Interviewer: The target is a DUF4251 domain-containing protein from Flavobacteriaceae.

Target sequence: MKTKLITTMVCLLITSILCGQTKAEERIIKEQSSEKQYLKIKEMVNSGAFRVDVKFVQPMGGSSINRYGDGYYLKISSKTVECNLPYFGEVHTSGYGNGRGIVLDATYENYEVNCKDKKQKIVIKFKANNELENYDIILTVFKNGNSSFSVQSINRNTISYSGKISSIS

Starting minibinder: QFEYNFKFEFDDDDDEDLEDMIEELVQDFIEENPKLNGEDEDVFMMISSEGGKRYIHIFFENEKGLEQFKALLRRLQ

Predicted starting complex, target first:
């Protein structure tokens, strides 16, 4: 009787230990996978050659707009920024071209990359201009490739975009 | 026009740790629900600012994703 009870309790204890080790092992595997995702994103950003294909647009004070498949993007390569972005919102300066989308093909300035490794995201800030306007851009890249950026200009209400980052080959 | 979305609002003086916790909650939701990302269906997160406030927007490609996210929030509240 006591020997069978002790054997049963030992088996239950061993089973509980194995279950705990399995849960700990699963957590470690998830952390390693998450770190690999983030390292891949860091490598892409550090290459200095990537694009964000826009899916959603958030105007100031307005509803979000789905623009997936419409060919809007932000592209970074070789110290240049290229973009074609839709704009919805108020423009503070009257003038031809100011009420249109945001188009850049320029050398960026003040390019800053802040890798928030503990939070597994990257914040990128830079300035760029076309012949009409100066823009301040803040881009946040998450470990799954989801990217969000805002475009600020003194001539317009600020606008935000979301999409997916990918490498430029 | 986007039909399936959720929005969190934070004042400028709100703790950044709360925003980070919400970002992590959304990322964990995405990782735990891979069928929402199957076949070009994605969950998107966007950060925006307006009038002294910051926002985290979550966009879902379908109603299923939004309702699963709302169910998660109800369990946490």
């Amino acid at each position: 009787m006591k020997t069978k009870l002790i054997t049963t309790m030992v088996c239950l204890l061993i089973t509980s230990i194995l279950c705990g080790q399995t849960k700990a092992e699963e957590r470690i595997i998830k952390e390693q996978s998450s770190e690999k995702q983030y390292l891949k994103i860091k490598e892409m950003v550090n290459s200095g050659a990537f694009r964000v294909d826009v899916k959603f647009v958030q105007p100031m004070g307005g509803s979000s707009i789905n623009r997936y498949g419409d060919g809007y993007y932000l592209k970074i390569s070789s110290k240049t920024v290229e973009c074609n972005l839709p704009y919805f919102g108020e423009v503070h300066t009257s003038g031809y071209g100011n009420g249109r989308g945001i188009v850049l093909d320029a050398t960026y300035e003040n390019y800053e990359v802040n890798c928030k490794d503990k939070k597994q995201k990257i914040v990128i800030k830079f300035k760029a201009n076309n012949e009409l306007e100066n823009y301040d851009i803040i881009l946040t890249v998450f470990k799954n490739g989801n990217s969000s950026f805002s475009v600020q200009s003194i001539n317009r209400n600020t606008i935000s975009y979301s999409g997916k980052i990918s490498s430029i080959s | 026009q986007f039909e399936y979305n959720f929005k969190f609002e934070f004042d400028d003086d709100d703790d950044e740790d709360l925003e980070d916790m919400i970002e992590e909650l959304v990322q964990d939701f995405i990782e735990e629900n891979p069928k929402l990302n199957g076949e070009d269906e994605d969950v998107f997160m966007m950060i925006s600012s307006e009038g002294g406030k910051r926002y985290i927007h979550i966009f879902f490609e379908n109603e299923k994703g939004l309702e699963q996210f709302k169910a998660l929030l109800r369990r946490l509240q």

Designer: All structures and binding changes here are computed predictions, not laboratory measurements.

Interviewer: The first trial changes the binder's M to K at position 46. This second-strand methionine rests against the target's F56, V57, Q58, S160, Y161 and S162. What happens?

Designer: It is a far poorer predicted binder, with no reliable placement on the target. Burying a charge in that uncharged patch is probably costly.

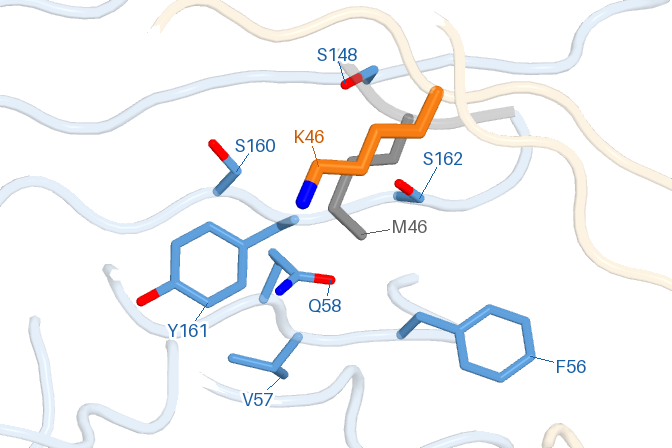
M to K at position 46 near target F56, Q58 and Y161, with the old side chain gray, the new orange and target residues blue. The close-ups each come from a single predicted structure, whose polar contacts are dashed; a bond that most other predictions lack is treated as absent in the text.

Interviewer: And F to R at position 44, where the same strand meets target K55, F56 and G163?

Designer: That gives a much poorer predicted binder, whose position is uncertain. Arginine likely sacrifices aromatic packing while bringing positive charge near target K55.

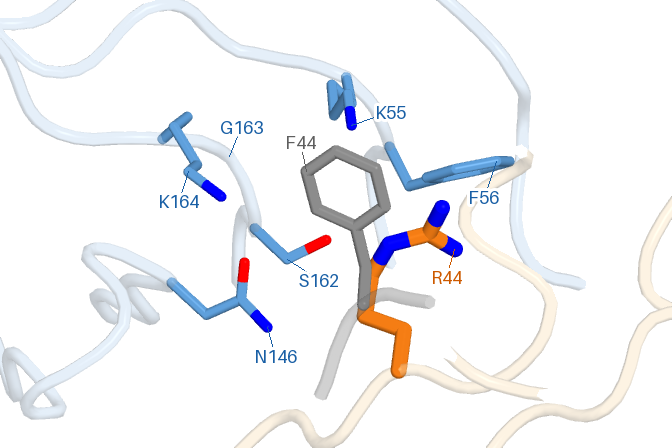
F to R at position 44, beside target K55, F56 and G163.

Interviewer: What about D to A at position 42 with F to W at position 59? The loop aspartate pairs with target K164, and the third-strand phenylalanine touches target F56 and S64.

Designer: The pair makes a poorer predicted binder, without a dependable pose. Either the lost charge or the larger ring could be responsible.

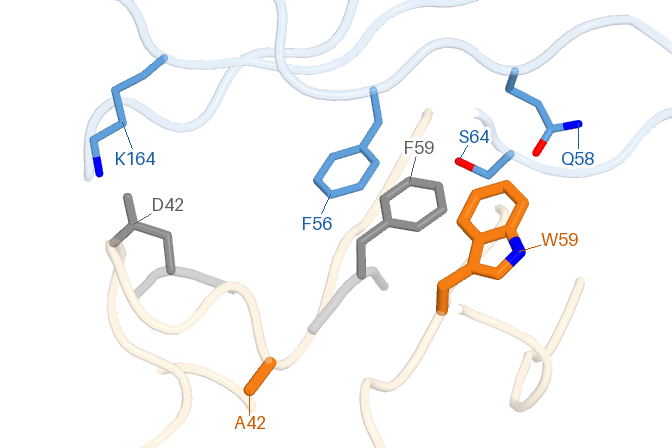
F to W at position 59 and D to A at position 42, with target F56, S64 and K164.

Interviewer: Suppose F to W at position 59 comes with E to D at position 23, a helix residue that pairs with target K121 and touches target F142?

Designer: Again a poorer predicted binder, with no clear placement. The shared tryptophan may be too bulky, though neither trial isolates it.

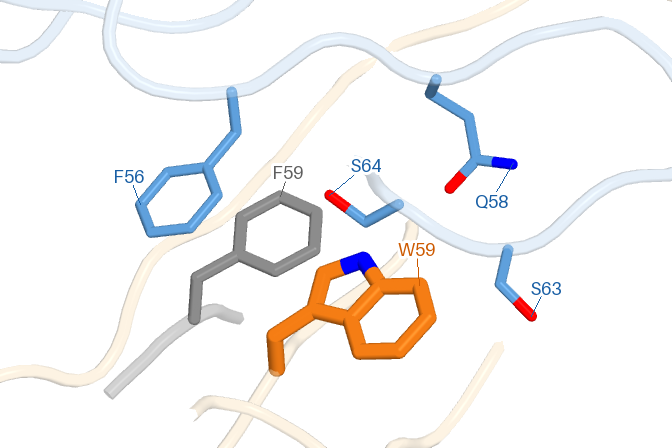
F to W at position 59, near target F56, Q58 and S64.

Interviewer: Next come E to D at position 31, which pairs with target K143, and M to L at position 46, in the patch around target Q58 and Y161.

Designer: This is a better predicted binder, and both mutations carry forward. Binder D31 keeps the salt bridge, binder L46 contacts target Q58, S160, Y161 and S162, and binder V43 gains a backbone hydrogen bond to target N146. Compact, nonpolar leucine may help the strand settle, but either mutation could contribute.

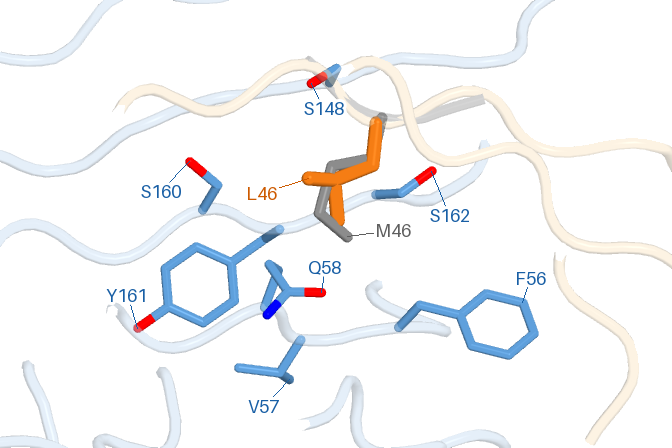
M to L at position 46, among target Q58, S160, Y161 and S162.

Interviewer: How about F to Y at position 2? This loop residue initially touches target F56, but has no stable contact in the best design so far.

Designer: Tyrosine makes a better predicted binder and stays. It lies against target F56 and N66, and its backbone hydrogen-bonds to that of target S64. The more polar ring may suit this site and anchor the binder's N-terminus.

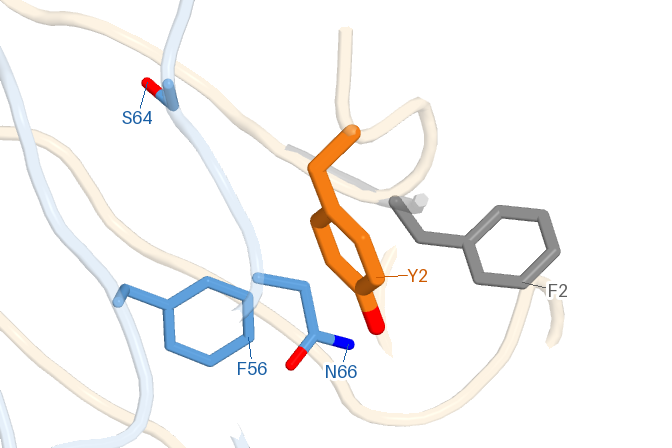
F to Y at position 2, with the old binder laid onto the new pose, near target F56, S64 and N66.

Interviewer: Now take F to D at position 44, E to P at position 50 and F to H at position 59. Respectively, the old residues touch target K55, F56, N146 and G163; target M60 and G61; and target F56 and S64.

Designer: Together they yield a poorer predicted binder. Binder D44 and H59 make new hydrogen bonds, but D44 packs less widely and binder P50 loses the bond to target G61. Backbone bonds to target N146 and S162 also disappear. The new polar contacts apparently cannot compensate.

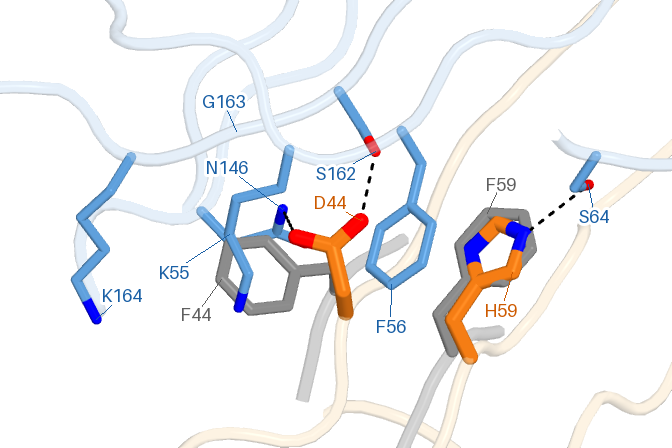
F to D at position 44 and F to H at position 59, with target F56, S64, N146 and S162.

Interviewer: What of D to E at position 42, I to L at position 47 and I to V at position 58? The first pairs with target K164, the second bonds through its backbone to target S148 and S160, and the third has no lasting target contact.

Designer: The result is a better predicted binder, so all three stay. Binder E42 adds packing to its salt bridge. Binder L47 keeps the backbone bonds and nestles against target T140, F142 and S148, while binder V58 remains uninvolved. Added packing plausibly helps, though the credit cannot be divided.

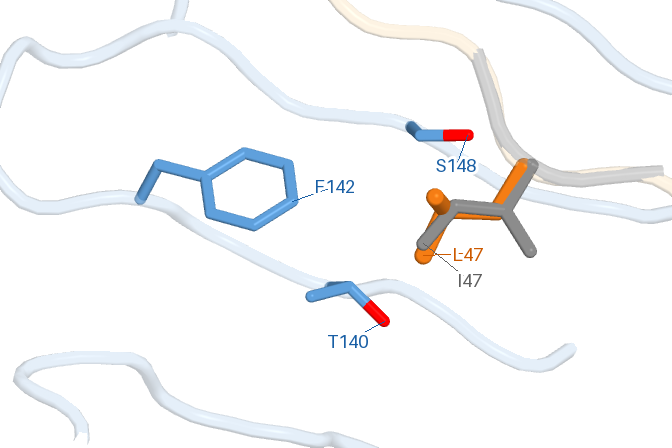
I to L at position 47, beside target T140, F142 and S148.

Interviewer: And E to I at position 32, where the helix forms a salt bridge with target K30?

Designer: That is a poorer predicted binder. Isoleucine makes no stable contact, and binder D20 loses its bridge to target K121, although binder Q27 gains contacts with target F142 and N144. Charge pairing along the helix seems to matter.

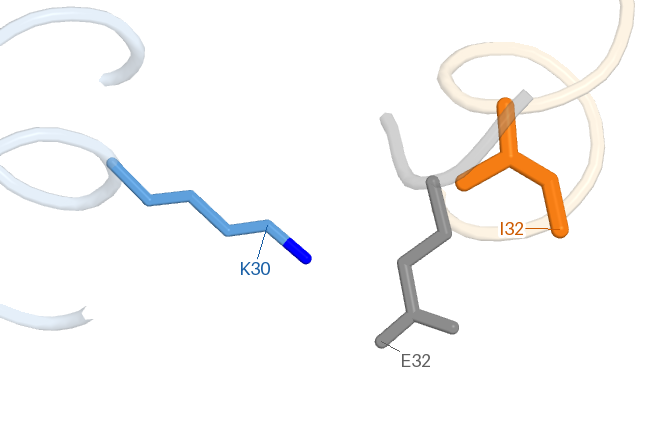
E to I at position 32, with target K30.

Interviewer: Consider E to L at position 24, E to D at position 50 and H to Y at position 57. The first has no regular target partner, the second touches target M60 and hydrogen-bonds to target G61's backbone, and the third rests on target Q58.

Designer: They make a poorer predicted binder. Binder D50 and Y57 preserve those contacts and binder L24 reaches target K119, but binder E23 leaves target F142. Removing an acid near the target's lysines might be the cost.

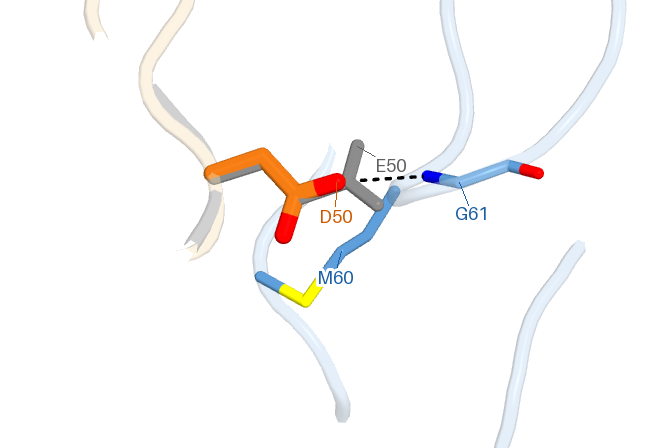
E to D at position 50, beside target M60 and G61.

Interviewer: What does M to D at position 21 do, at a helix site without consistent target contact?

Designer: Predicted binding is about the same, so it is not kept. Aspartate finds no partner either, and binder D20 loses its bridge to target K119 at no evident cost.

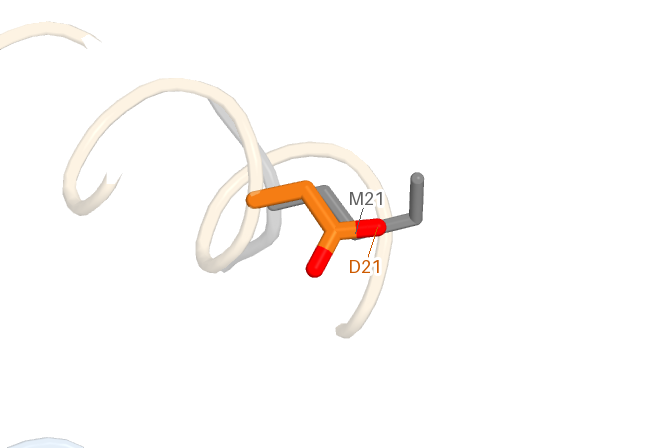
M to D at position 21, with no target residue close enough to draw.

Interviewer: And that mutation plus E to D at position 50, which contacts target M60 and G61?

Designer: It is neither a better nor a poorer predicted binder, and is set aside. Binder D21 stays unengaged and D50 retains both contacts, so the shorter acid appears sufficient.

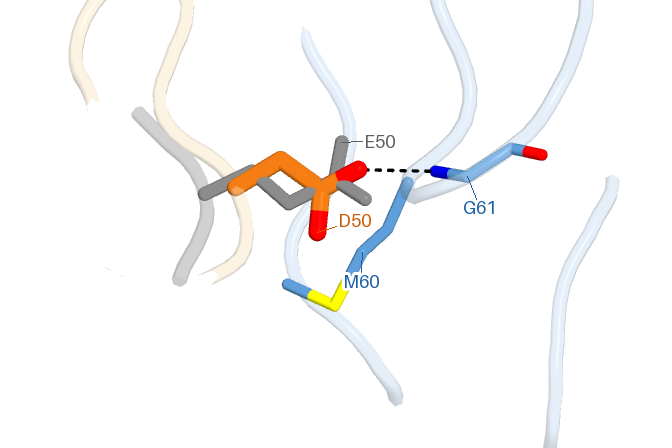
E to D at position 50, near target M60 and G61.

Interviewer: How about E to L at position 24, D to N at position 28 and V to I at position 43? Neither acid holds a target contact, and the valine grazes target N146.

Designer: A poorer predicted binder results. Binder L24 and I43 only brush the target. Binder N28 hydrogen-bonds to target K143 and binder Q27 gains contacts, but binder F44 leaves target N146. Losing negative charge from the helix may outweigh the gains.

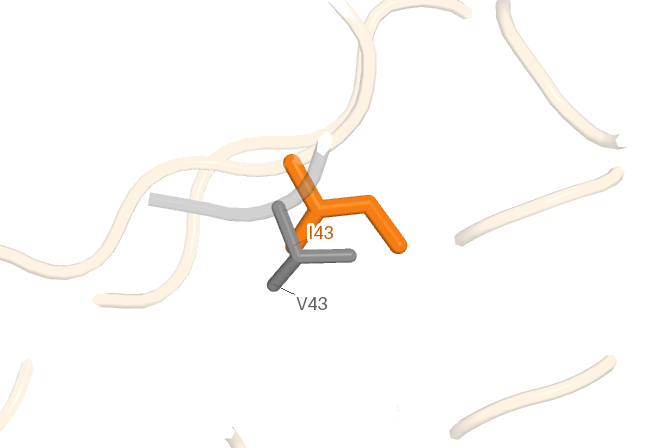
V to I at position 43, with no target residue near enough to show.

Interviewer: Take E to Y at position 32, F to L at position 44 and S to P at position 48. The glutamate pairs with target K30, the ring sits against target K55, F56, N146 and G163, and the serine skims target Q58 and S160.

Designer: This is a far poorer predicted binder, with no trustworthy pose. Proline may disrupt the second strand, though losing the acid or the ring could also explain it.

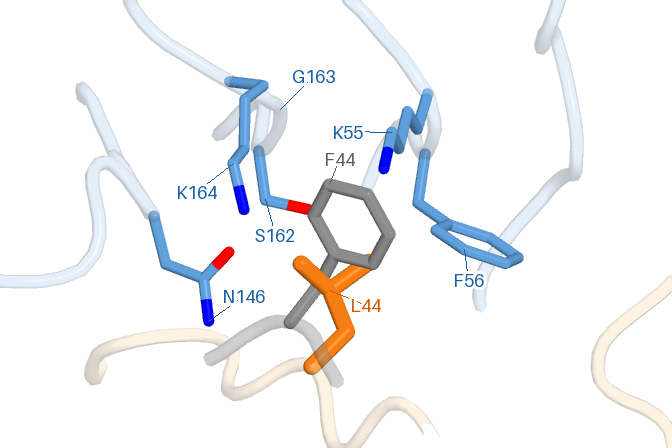
F to L at position 44, among target K55, F56, N146 and G163.

Interviewer: What if M to D at position 21, V to I at position 43 and H to Y at position 57 are combined? The methionine lacks a target partner, the valine brushes target N146, and the histidine meets target Q58.

Designer: Predicted binding is essentially unchanged, and none is kept. Their contacts stay alike, and binder D20 again loses its bridge to target K119. These sites seem tolerant.

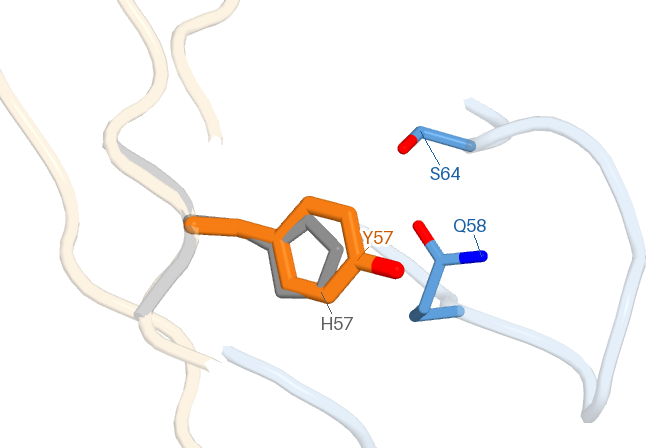
H to Y at position 57, with target Q58 and S64.

Interviewer: And H to Y at position 57 alone, against target Q58?

Designer: It is a comparable predicted binder, so histidine stays. Tyrosine touches the same residue, suggesting either ring serves. With aspartate also tolerated at binder position 50, E to L at position 24 becomes the likeliest liability in the trial combining those three.

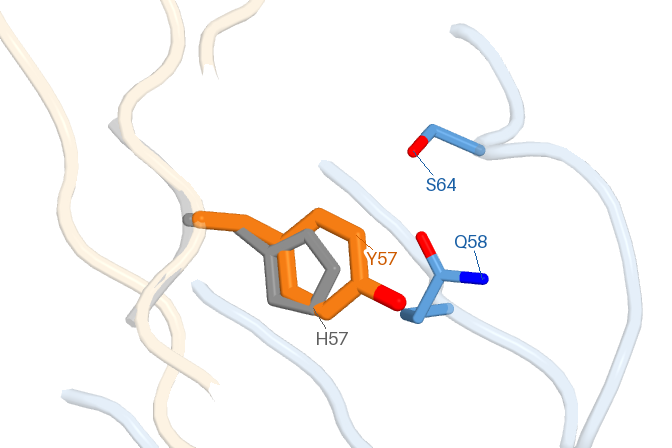
H to Y at position 57, beside target Q58 and S64.

Interviewer: Which design comes out best overall?

Designer: The one from the eighth trial, a far better predicted binder than the start, with a confidently modelled interface. It carries Y2, D31, E42, L46, L47 and V58.

Final sequence: QYEYNFKFEFDDDDDEDLEDMIEELVQDFIDENPKLNGEDEEVFMLLSSEGGKRYIHVFFENEKGLEQFKALLRRLQ

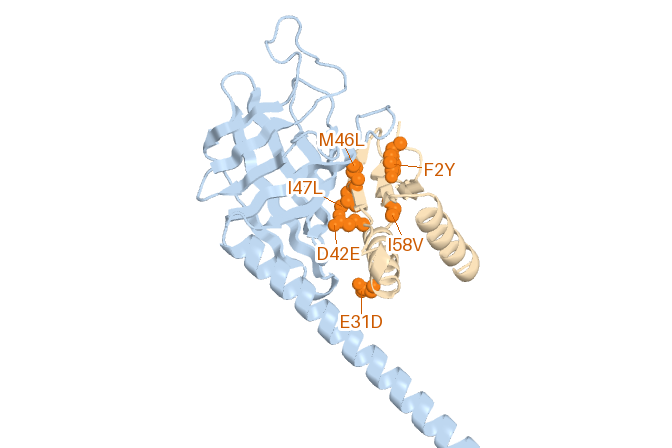
The final complex, with the target pale blue, the binder pale orange and side chains that differ from the start as orange spheres.

Interviewer: What does this target want from a binder?

Designer: The predictions favor a nonpolar second strand, with binder F44, M45, L46 and L47 covering the surface around target F56, F142 and Y161, secured by backbone hydrogen bonds. Around it, they favor tyrosine at binder position 2 and phenylalanine at 59, and accept histidine or tyrosine at 57 and either acid at 50. Acids at binder positions 20, 23, 31, 32 and 42 pair with the target's lysines.

They disfavor positive charge at binder positions 44 and 46, and isoleucine in place of the acid at 32. Combined mutations also caution, less firmly, against giving up the ring at 44, tryptophan at 59, leucine at 24 and proline in the second strand.